# Reading an interface change by change: a three-helix minibinder on a nucleotidyltransferase domain

## The two chains

The target is a nucleotidyltransferase domain-containing protein from Chloroflexota. Proteins of this family transfer a nucleotide onto an acceptor molecule.

Target sequence: MIPTSSGSAVEGVGAVKEEGLRHLTDRERAVLNEFLSKVLEQHGSDVELIRLFGSKVRGDFDEESDIDVLVVVNKDGQLWDDLVALEVDLMLKYNVVISSLIMSKENYEWHRRYRAPLYRSIEREGVDLWMRTPKSSSVSA

The binder is a minibinder of 92 residues.

Starting binder sequence: HLDGLSKEERQKYLAEERKATLKSLMKGYHRSFKKRAKKLVHGDLDELDGILDQFFVEFDAAGDDQDKQIAVLKKHIRKLRDSVNNAIVADQ

Every structure and every outcome below comes from computer prediction; nothing was measured in a laboratory.

## The site

The binder meets the target with helix 1, helix 3 and the loops that follow them. The target offers three kinds of surface. One is a greasy helical face: V84, V88, M91 and L92, with W80 at one end. Another is a set of strands, including F53, D68 and the run from V97 to M103. The third is a patch around N107, W110, H111 and L118. Acidic residues E64, D66, D68, D81 and E87 are scattered among them.

In the starting model, the binder's L22 and L25 on helix 1 meet target L92, and L25 also reaches M91. Binder Y29 hydrogen-bonds to E87, while R31 and R36 form salt bridges with E64 and D68. On helix 3, I70, L73, K74 and I77 cover the greasy helical face, R78 pairs with D81, and R81 reaches W80, E87 and S100. In the loop beyond, Q92 hydrogen-bonds to N107.

Each round changes the running best. A change is carried forward only if the result is predicted to bind better.

## Helix 3 and the acidic edge

Round 1 is I88L, near the end of helix 3. Upon I88L, the complex with the target is predicted to form about as readily, so the running best stays as it is. The isoleucine only grazes target H111, and the leucine does the same. The two side chains are equally greasy and equal in size, which probably explains the tie.

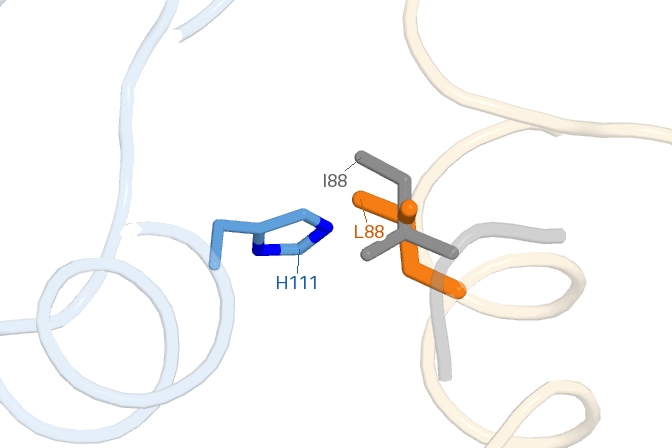
I88L beside target H111, with the old side chain in gray, the new one in orange and the target's residue in blue. Throughout, dashed lines are the polar contacts of just the one model drawn; only those that persist from model to model count as bonds in the text.

Round 2 is R31N, on helix 1. Introducing R31N is predicted to lower binding to the target, and the change is dropped. The arginine lies along target E64 and forms a salt bridge with it; the asparagine has no lasting contact. The modelled binder also moves, and K74 loses V84 and A85 while R81 loses W80. A likely reason is that neutral asparagine cannot replace the arginine's charge pairing with E64.

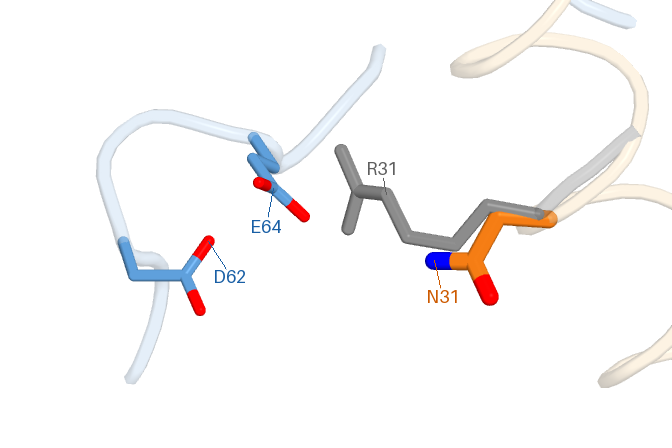
R31N near target residues D62 and E64.

Round 3 is R81F, in the middle of the helix 3 contact. The R81F variant should, by prediction, bind the target far less tightly than the running best, and R81 is kept. This arginine does many jobs: it lies against W80, V84 and I102, forms a salt bridge with E87, and hydrogen-bonds to S100 and to the backbone of W80. With phenylalanine, the model gives no trustworthy placement, so there are no new contacts to compare. Phenylalanine's side chain can neither pair with a charge nor hydrogen-bond, which may be the cost.

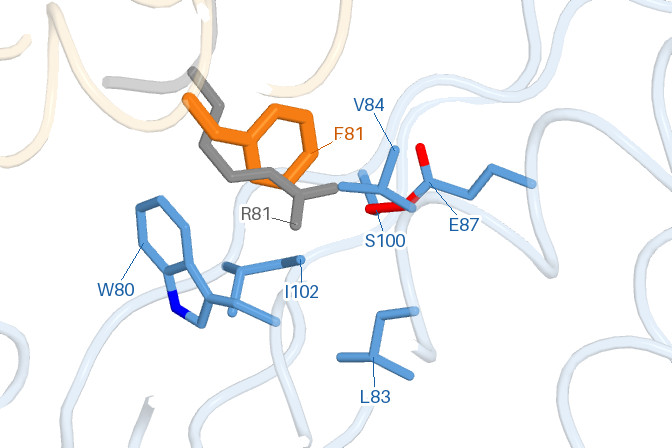
R81F among target residues W80, L83, V84, E87, S100 and I102.

## Helix 1 beside F53 and D68, and helix 3 at V84

Round 4 is R36F, on helix 1. Upon R36F, the complex is predicted to form far more readily, and F36 joins the running best. The arginine had a salt bridge with D68, a hydrogen bond to S99 and contact with F53. The phenylalanine gives up both polar links but still touches F53 and D68, and adds L101. Elsewhere, K35 now forms a salt bridge with D68, K39 hydrogen-bonds to S121, and R81 bonds to the backbone of S100. An aromatic ring plausibly suits the greasy pair F53 and L101 better than a charged chain does.

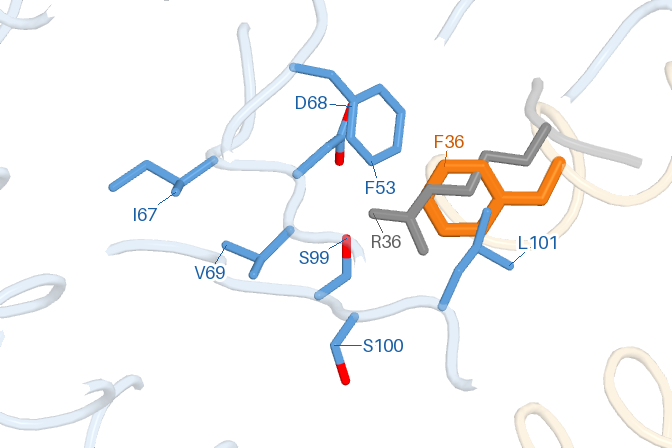
R36F among target residues F53, I67, D68, V69, S99, S100 and L101.

Round 5 pairs F36L with D91S, the latter near the end of helix 3. Introducing F36L and D91S is predicted to lower binding sharply, and neither is kept. Leucine 36 still meets F53 and L101 but no longer D68. Residue 91 only skims the target before and after, losing its light touch on H111. Elsewhere, K35 loses its salt bridge with D68, R81 its bond to the backbone of S100, and I88 its contact with M103. The lost charge pair at D68 may contribute, but the two changes cannot be separated here.

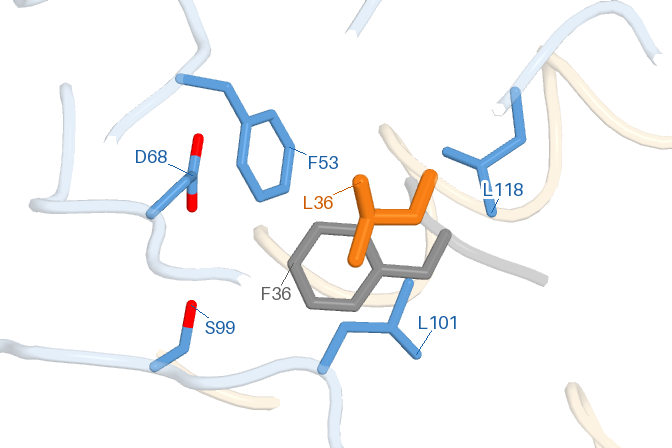
F36L among target residues F53, D68, S99, L101 and L118.

Round 6 is I77Y, on helix 3. The I77Y variant should, by prediction, bind far less tightly than the running best, so I77 stays. The isoleucine sits against target V84, one greasy side chain on another. With tyrosine the model commits to no reliable arrangement. Tyrosine is much bulkier, and there may be no room for it in this close helix-to-helix contact.

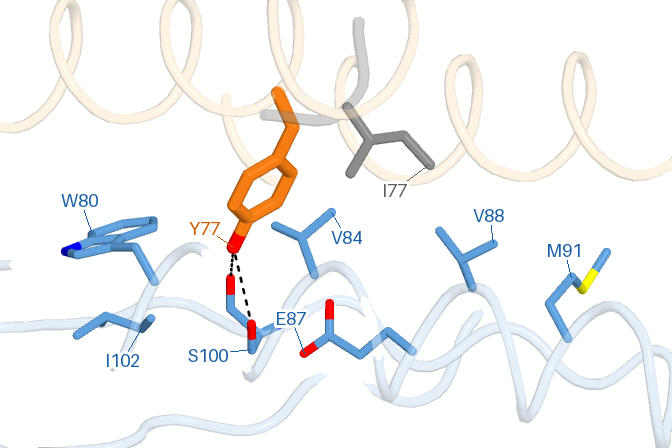
I77Y near target residues W80, V84, E87, V88, M91, S100 and I102.

Round 7 is F36P. Upon F36P, the complex is predicted to form far less readily, and F36 remains. The phenylalanine's contacts with F53, D68 and L101 have no dependable replacement, because the model cannot place this variant with confidence. Proline tends to break helices, and position 36 lies within helix 1, so the damage may reach beyond one side chain.

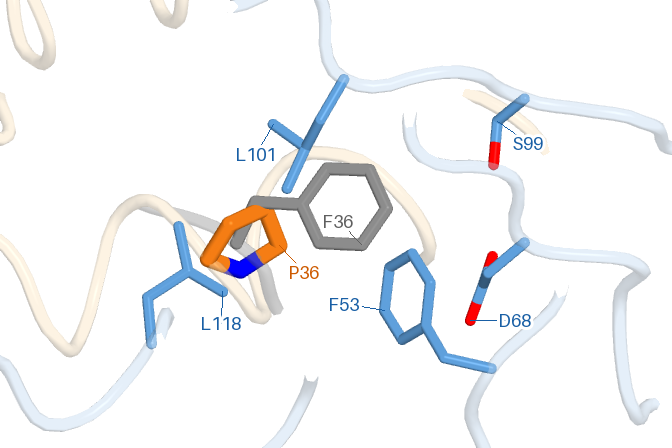
F36P laid onto the earlier design's pose, near target residues F53, D68, S99, L101 and L118.

## The loop at N107 and the strand at S100

Round 8 is Q92D, in the loop after helix 3. Introducing Q92D is predicted to leave binding about where it was, and the running best does not change. Both side chains hydrogen-bond to N107 and touch W110; the aspartate also reaches H111. Some contacts vanish elsewhere, including S32 with D68 and R81 with the backbone of S100, without a visible penalty in the prediction. Either polar side chain can satisfy N107, which may be what matters most here.

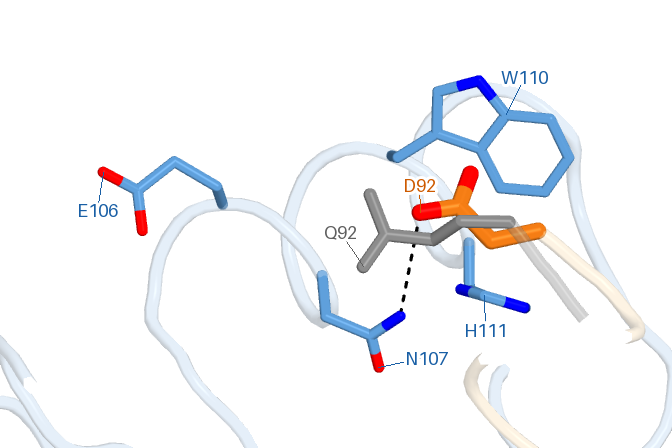
Q92D near target residues E106, N107, W110 and H111.

Round 9 is R81Q. The R81Q variant should, by prediction, bind the target more tightly than the running best, and Q81 is carried forward. The arginine touched W80, V84 and I102, paired with E87, and hydrogen-bonded to S100 through both its side chain and its backbone. The glutamine keeps W80 and I102 and bonds to the backbone of S100 and I102, giving up V84 and the salt bridge. Y29 gains a bond to the backbone of S100 and F33 meets L101, while K35 loses D68 and K39 loses L118 and S121. Perhaps an uncharged side chain that can still hydrogen-bond suits the strand better than a charged one.

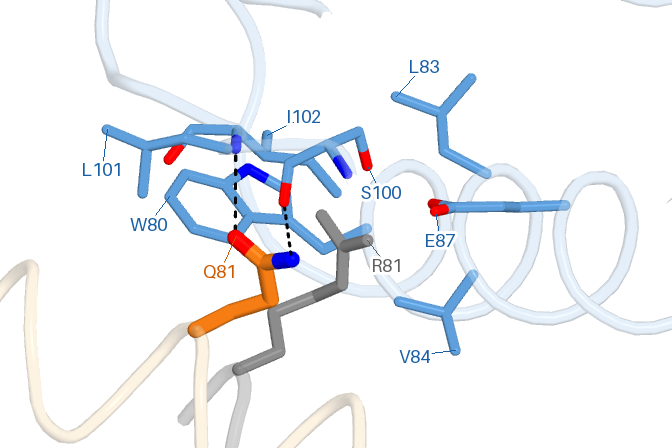
R81Q among target residues W80, L83, V84, E87, S100, L101 and I102.

Round 10 pairs L73K with Q81Y, both on helix 3. Upon L73K and Q81Y, the complex is predicted to form far less readily, and both are dropped. L73 sat against V88, and Q81 held W80, I102 and the strand backbone. No credible placement emerges for the pair, so the new contacts are unknown. Lysine would bring a charge to a greasy spot, a possible problem, but tyrosine at 81 could equally be to blame.

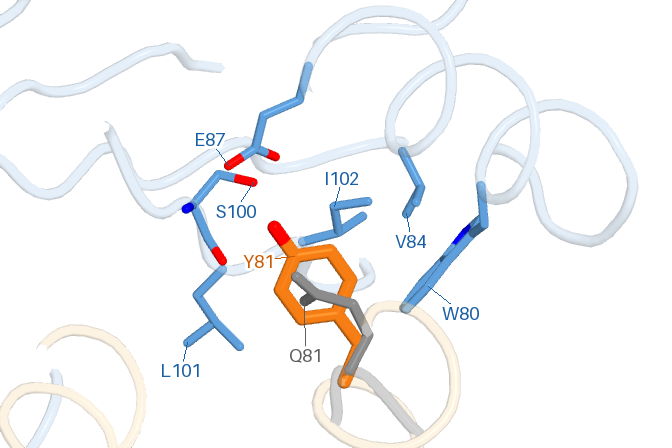
Q81Y laid onto the earlier design's pose, near target residues W80, V84, E87, S100, L101 and I102.

## Helix 3 along H111, N107 and W80

Round 11 pairs R31E with I88L. Introducing R31E and I88L is predicted to leave binding about the same, and neither is adopted. In this running best, R31 only brushes E64 and D66, and the glutamate makes no lasting contact. Leucine 88 keeps M103 and H111, and its backbone now hydrogen-bonds to H111; L25 loses M91. Reversing the charge beside acidic residues sounds risky, but there was little grip at 31 to lose, which may be why it costs nothing here.

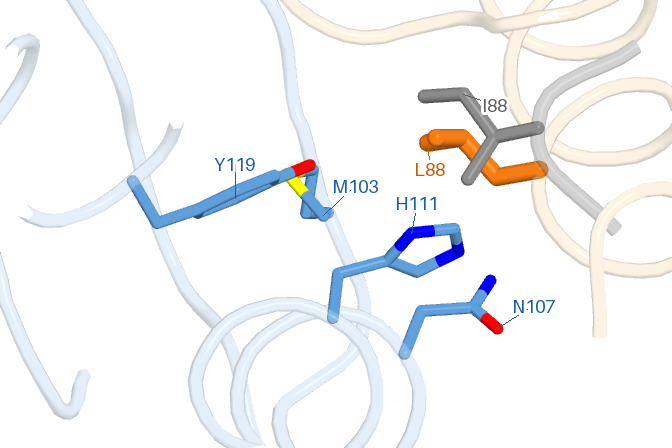
I88L near target residues M103, N107, H111 and Y119.

Round 12 is I88L alone. The I88L variant should, by prediction, bind about as well as the running best, which keeps I88. Both side chains touch M103 and H111, and the leucine again gains the backbone bond to H111. D91 also picks up a salt bridge with target R115. The similar size and greasiness of the two residues again offer the simplest explanation.

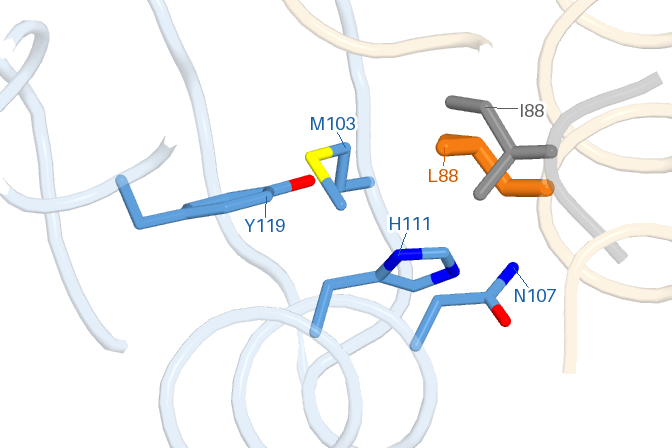
I88L, tested alone, near target residues M103, N107, H111 and Y119.

Round 13 is N85E, on helix 3. Upon N85E, the complex is predicted to form about as readily, and N85 is retained. Both side chains lie against W80. The asparagine bonds to the backbone of I102, whereas the glutamate bonds to S104 and N107, and L40 gains H111. One set of polar links seems to stand in for the other.

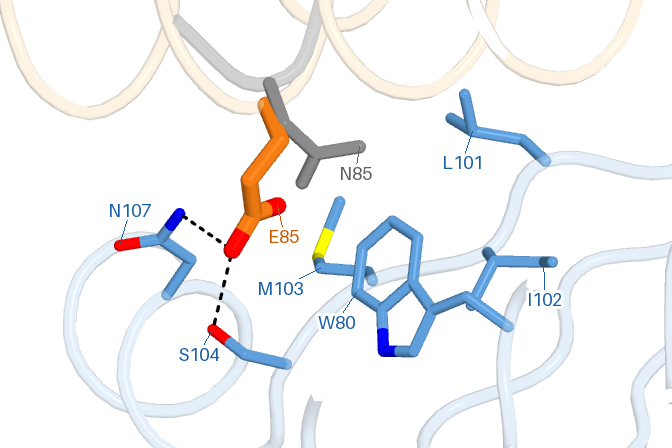
N85E among target residues W80, L101, I102, M103, S104 and N107.

## Helix 1 at E87 and the outer contacts of helix 3

Round 14 pairs Y29D with Q92E. Introducing Y29D and Q92E is predicted to lower binding sharply, and both are rejected. Y29 hydrogen-bonds to E87 and the backbone of S100, and lies against E87, M91, I98 and S99. Q92 bonds to N107 and touches W110. Both replacements lose all steady contact, and the binder is modelled in a different place. Aspartate lacks the ring and shares E87's negative charge, a likely handicap, though the pair leaves the blame unassigned.

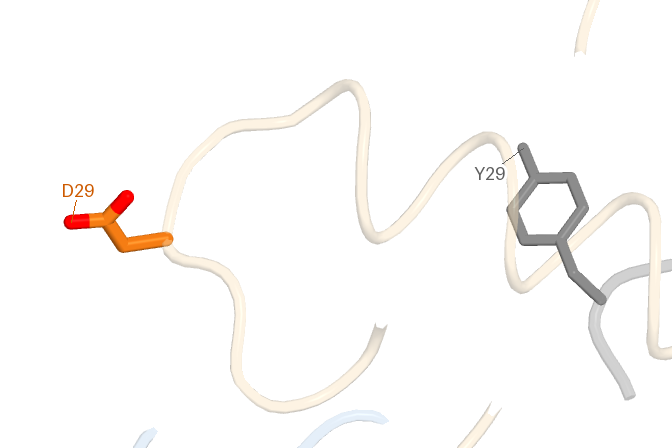
Y29D, with the old binder laid onto the new pose; no target residue is close enough to be drawn.

Round 15 pairs I88L with V89L. The I88L and V89L variant should, by prediction, bind about as well as the running best, which is left alone. Leucine 88 repeats its earlier pattern: M103, H111 and a backbone bond to H111. Residue 89 merely grazes N107 in either form, so a slightly larger greasy side chain probably has little to act on.

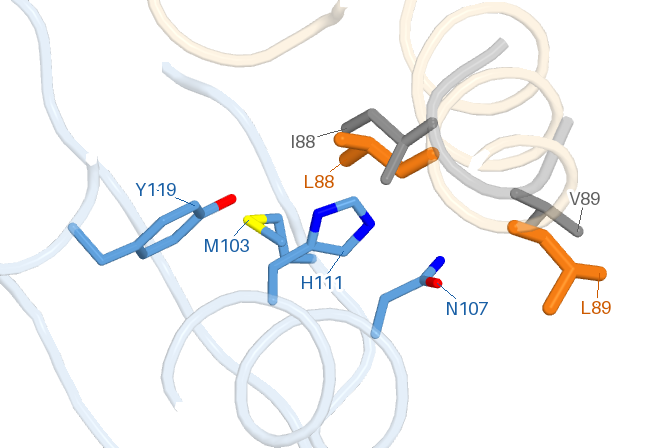
I88L and V89L near target residues M103, N107, H111 and Y119.

Round 16 pairs K74H with V89T. Upon K74H and V89T, the complex is predicted to form about as readily, and neither is carried forward. Histidine 74 keeps A85 and V88 but loses the lysine's salt bridge with D89. Threonine 89 gains a hydrogen bond to N107, and H42 gains one to R115. The losses and gains may cancel, though the contacts cannot prove it.

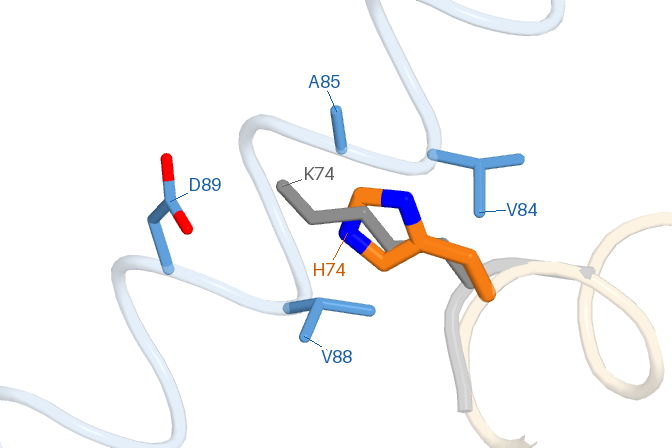
K74H near target residues V84, A85, V88 and D89.

## Helix 1 from L92 to the strands

Round 17 pairs L22W with F36L. Introducing L22W and F36L is predicted to leave binding about the same, so L22 and F36 stay. Tryptophan 22 meets L92 just as leucine did. Leucine 36 keeps F53 and L101, loses D68 and gains L118. L25 adds N95 and V96, while K39 trades a salt bridge with E125 for contact with L118. Leucine at 36 fared far worse in round 5 alongside a different partner; these contacts do not settle why.

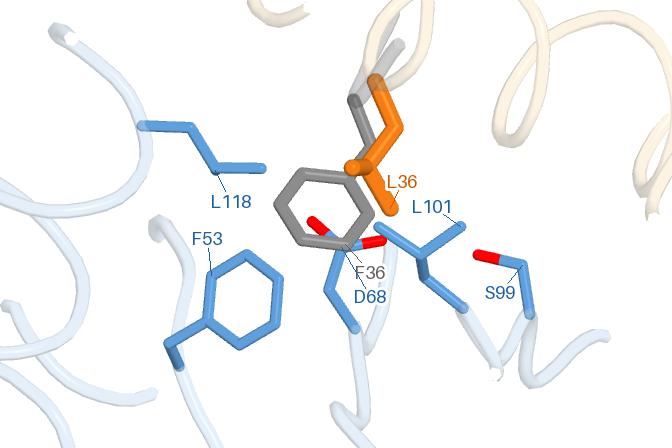
F36L among target residues F53, D68, S99, L101 and L118.

Round 18 pairs R31K with Q81F. The R31K and Q81F variant should, by prediction, bind far less tightly than the running best, and both are discarded. Lysine 31 grazes E64, much as arginine did. Phenylalanine 81 keeps I102 but loses W80 and both bonds to the strand backbone. The modelled binder shifts, and L25 loses L92, Y29 loses S99 and S32 loses D68. Phenylalanine's inability to hydrogen-bond through its side chain is a plausible cause, but R31K came with it.

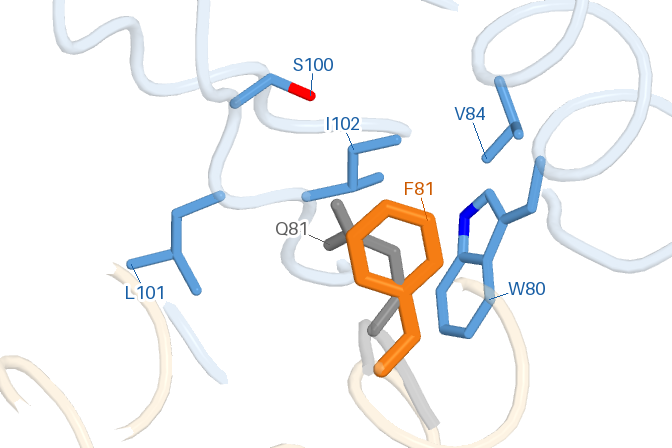
Q81F near target residues W80, V84, S100, L101 and I102.

Round 19 pairs L25N with Y29W. Upon L25N and Y29W, the complex is predicted to form more readily, and both are kept. Asparagine 25 still meets M91, swaps L92 for V97, and hydrogen-bonds to N95. Tryptophan 29 keeps its bond to E87 and its contacts with E87, M91 and S99, adds V88 and V97, and bonds to the backbone of I98 rather than S100. R31 now reaches E64 and forms a salt bridge with D66. L22 moves from L92 to M91, and F33 loses L101. Tryptophan's larger ring system may cover more of the greasy surface, but the asparagine's share is unknown.

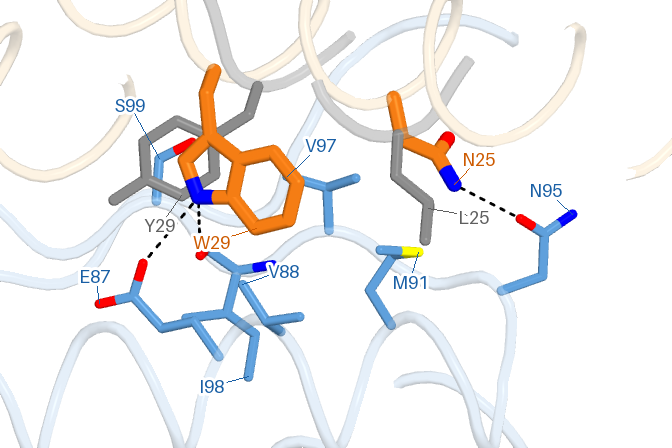
L25N and Y29W among target residues E87, V88, M91, N95, V97, I98 and S99.

## The final design

The overall best is the round 19 design, which carries L25N, Y29W, R36F and R81Q. It is predicted to bind far better than the starting design, with a confidently modelled interface.

Final binder sequence: HLDGLSKEERQKYLAEERKATLKSNMKGWHRSFKKFAKKLVHGDLDELDGILDQFFVEFDAAGDDQDKQIAVLKKHIRKLQDSVNNAIVADQ

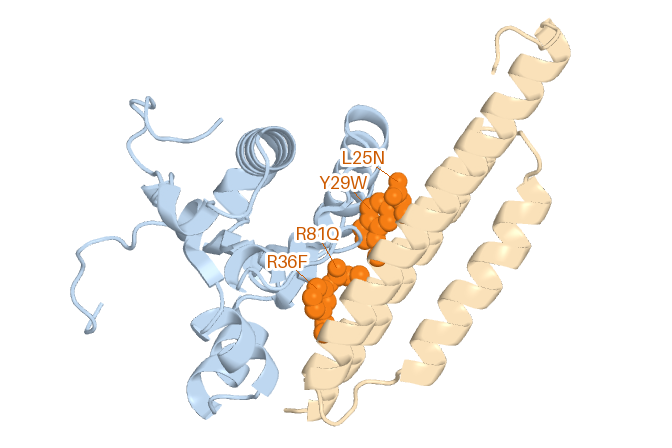
The whole final complex, target in pale blue and binder in pale orange, with the side chains that differ from the start shown as orange spheres.

## What this target wants from a binder

On helix 1, the predictions favor an aromatic residue at 36, against F53 and L101. Phenylalanine far outdoes arginine there, and proline is best avoided. Leucine is uncertain, since its two pairings ended differently. At 29 they favor a large aromatic that can also hydrogen-bond, near E87, M91 and the strands. Tryptophan came with asparagine at 25, so credit for that gain is shared, and aspartate at 29 was tested only in a failing pair. A positive charge at 31 helps when it reaches E64 or D66, and matters less when it does not.

On helix 3, position 81 calls for a polar side chain that hydrogen-bonds to the strand at S100 and I102 while lying against W80. Glutamine is favored over arginine; phenylalanine failed alone, and both aromatics failed in pairs. Position 77 wants something compact and greasy against V84, not tyrosine. Leucine at 73 suits V88, though lysine there was never tested alone.

The far end is more forgiving. Isoleucine and leucine are interchangeable at 88, asparagine and glutamate at 85, and glutamine and aspartate at 92. The predictions therefore favor spending design effort on 29, 36 and 81: greasy rings where the target is greasy, and neutral hydrogen-bonding side chains where its strand backbone is exposed.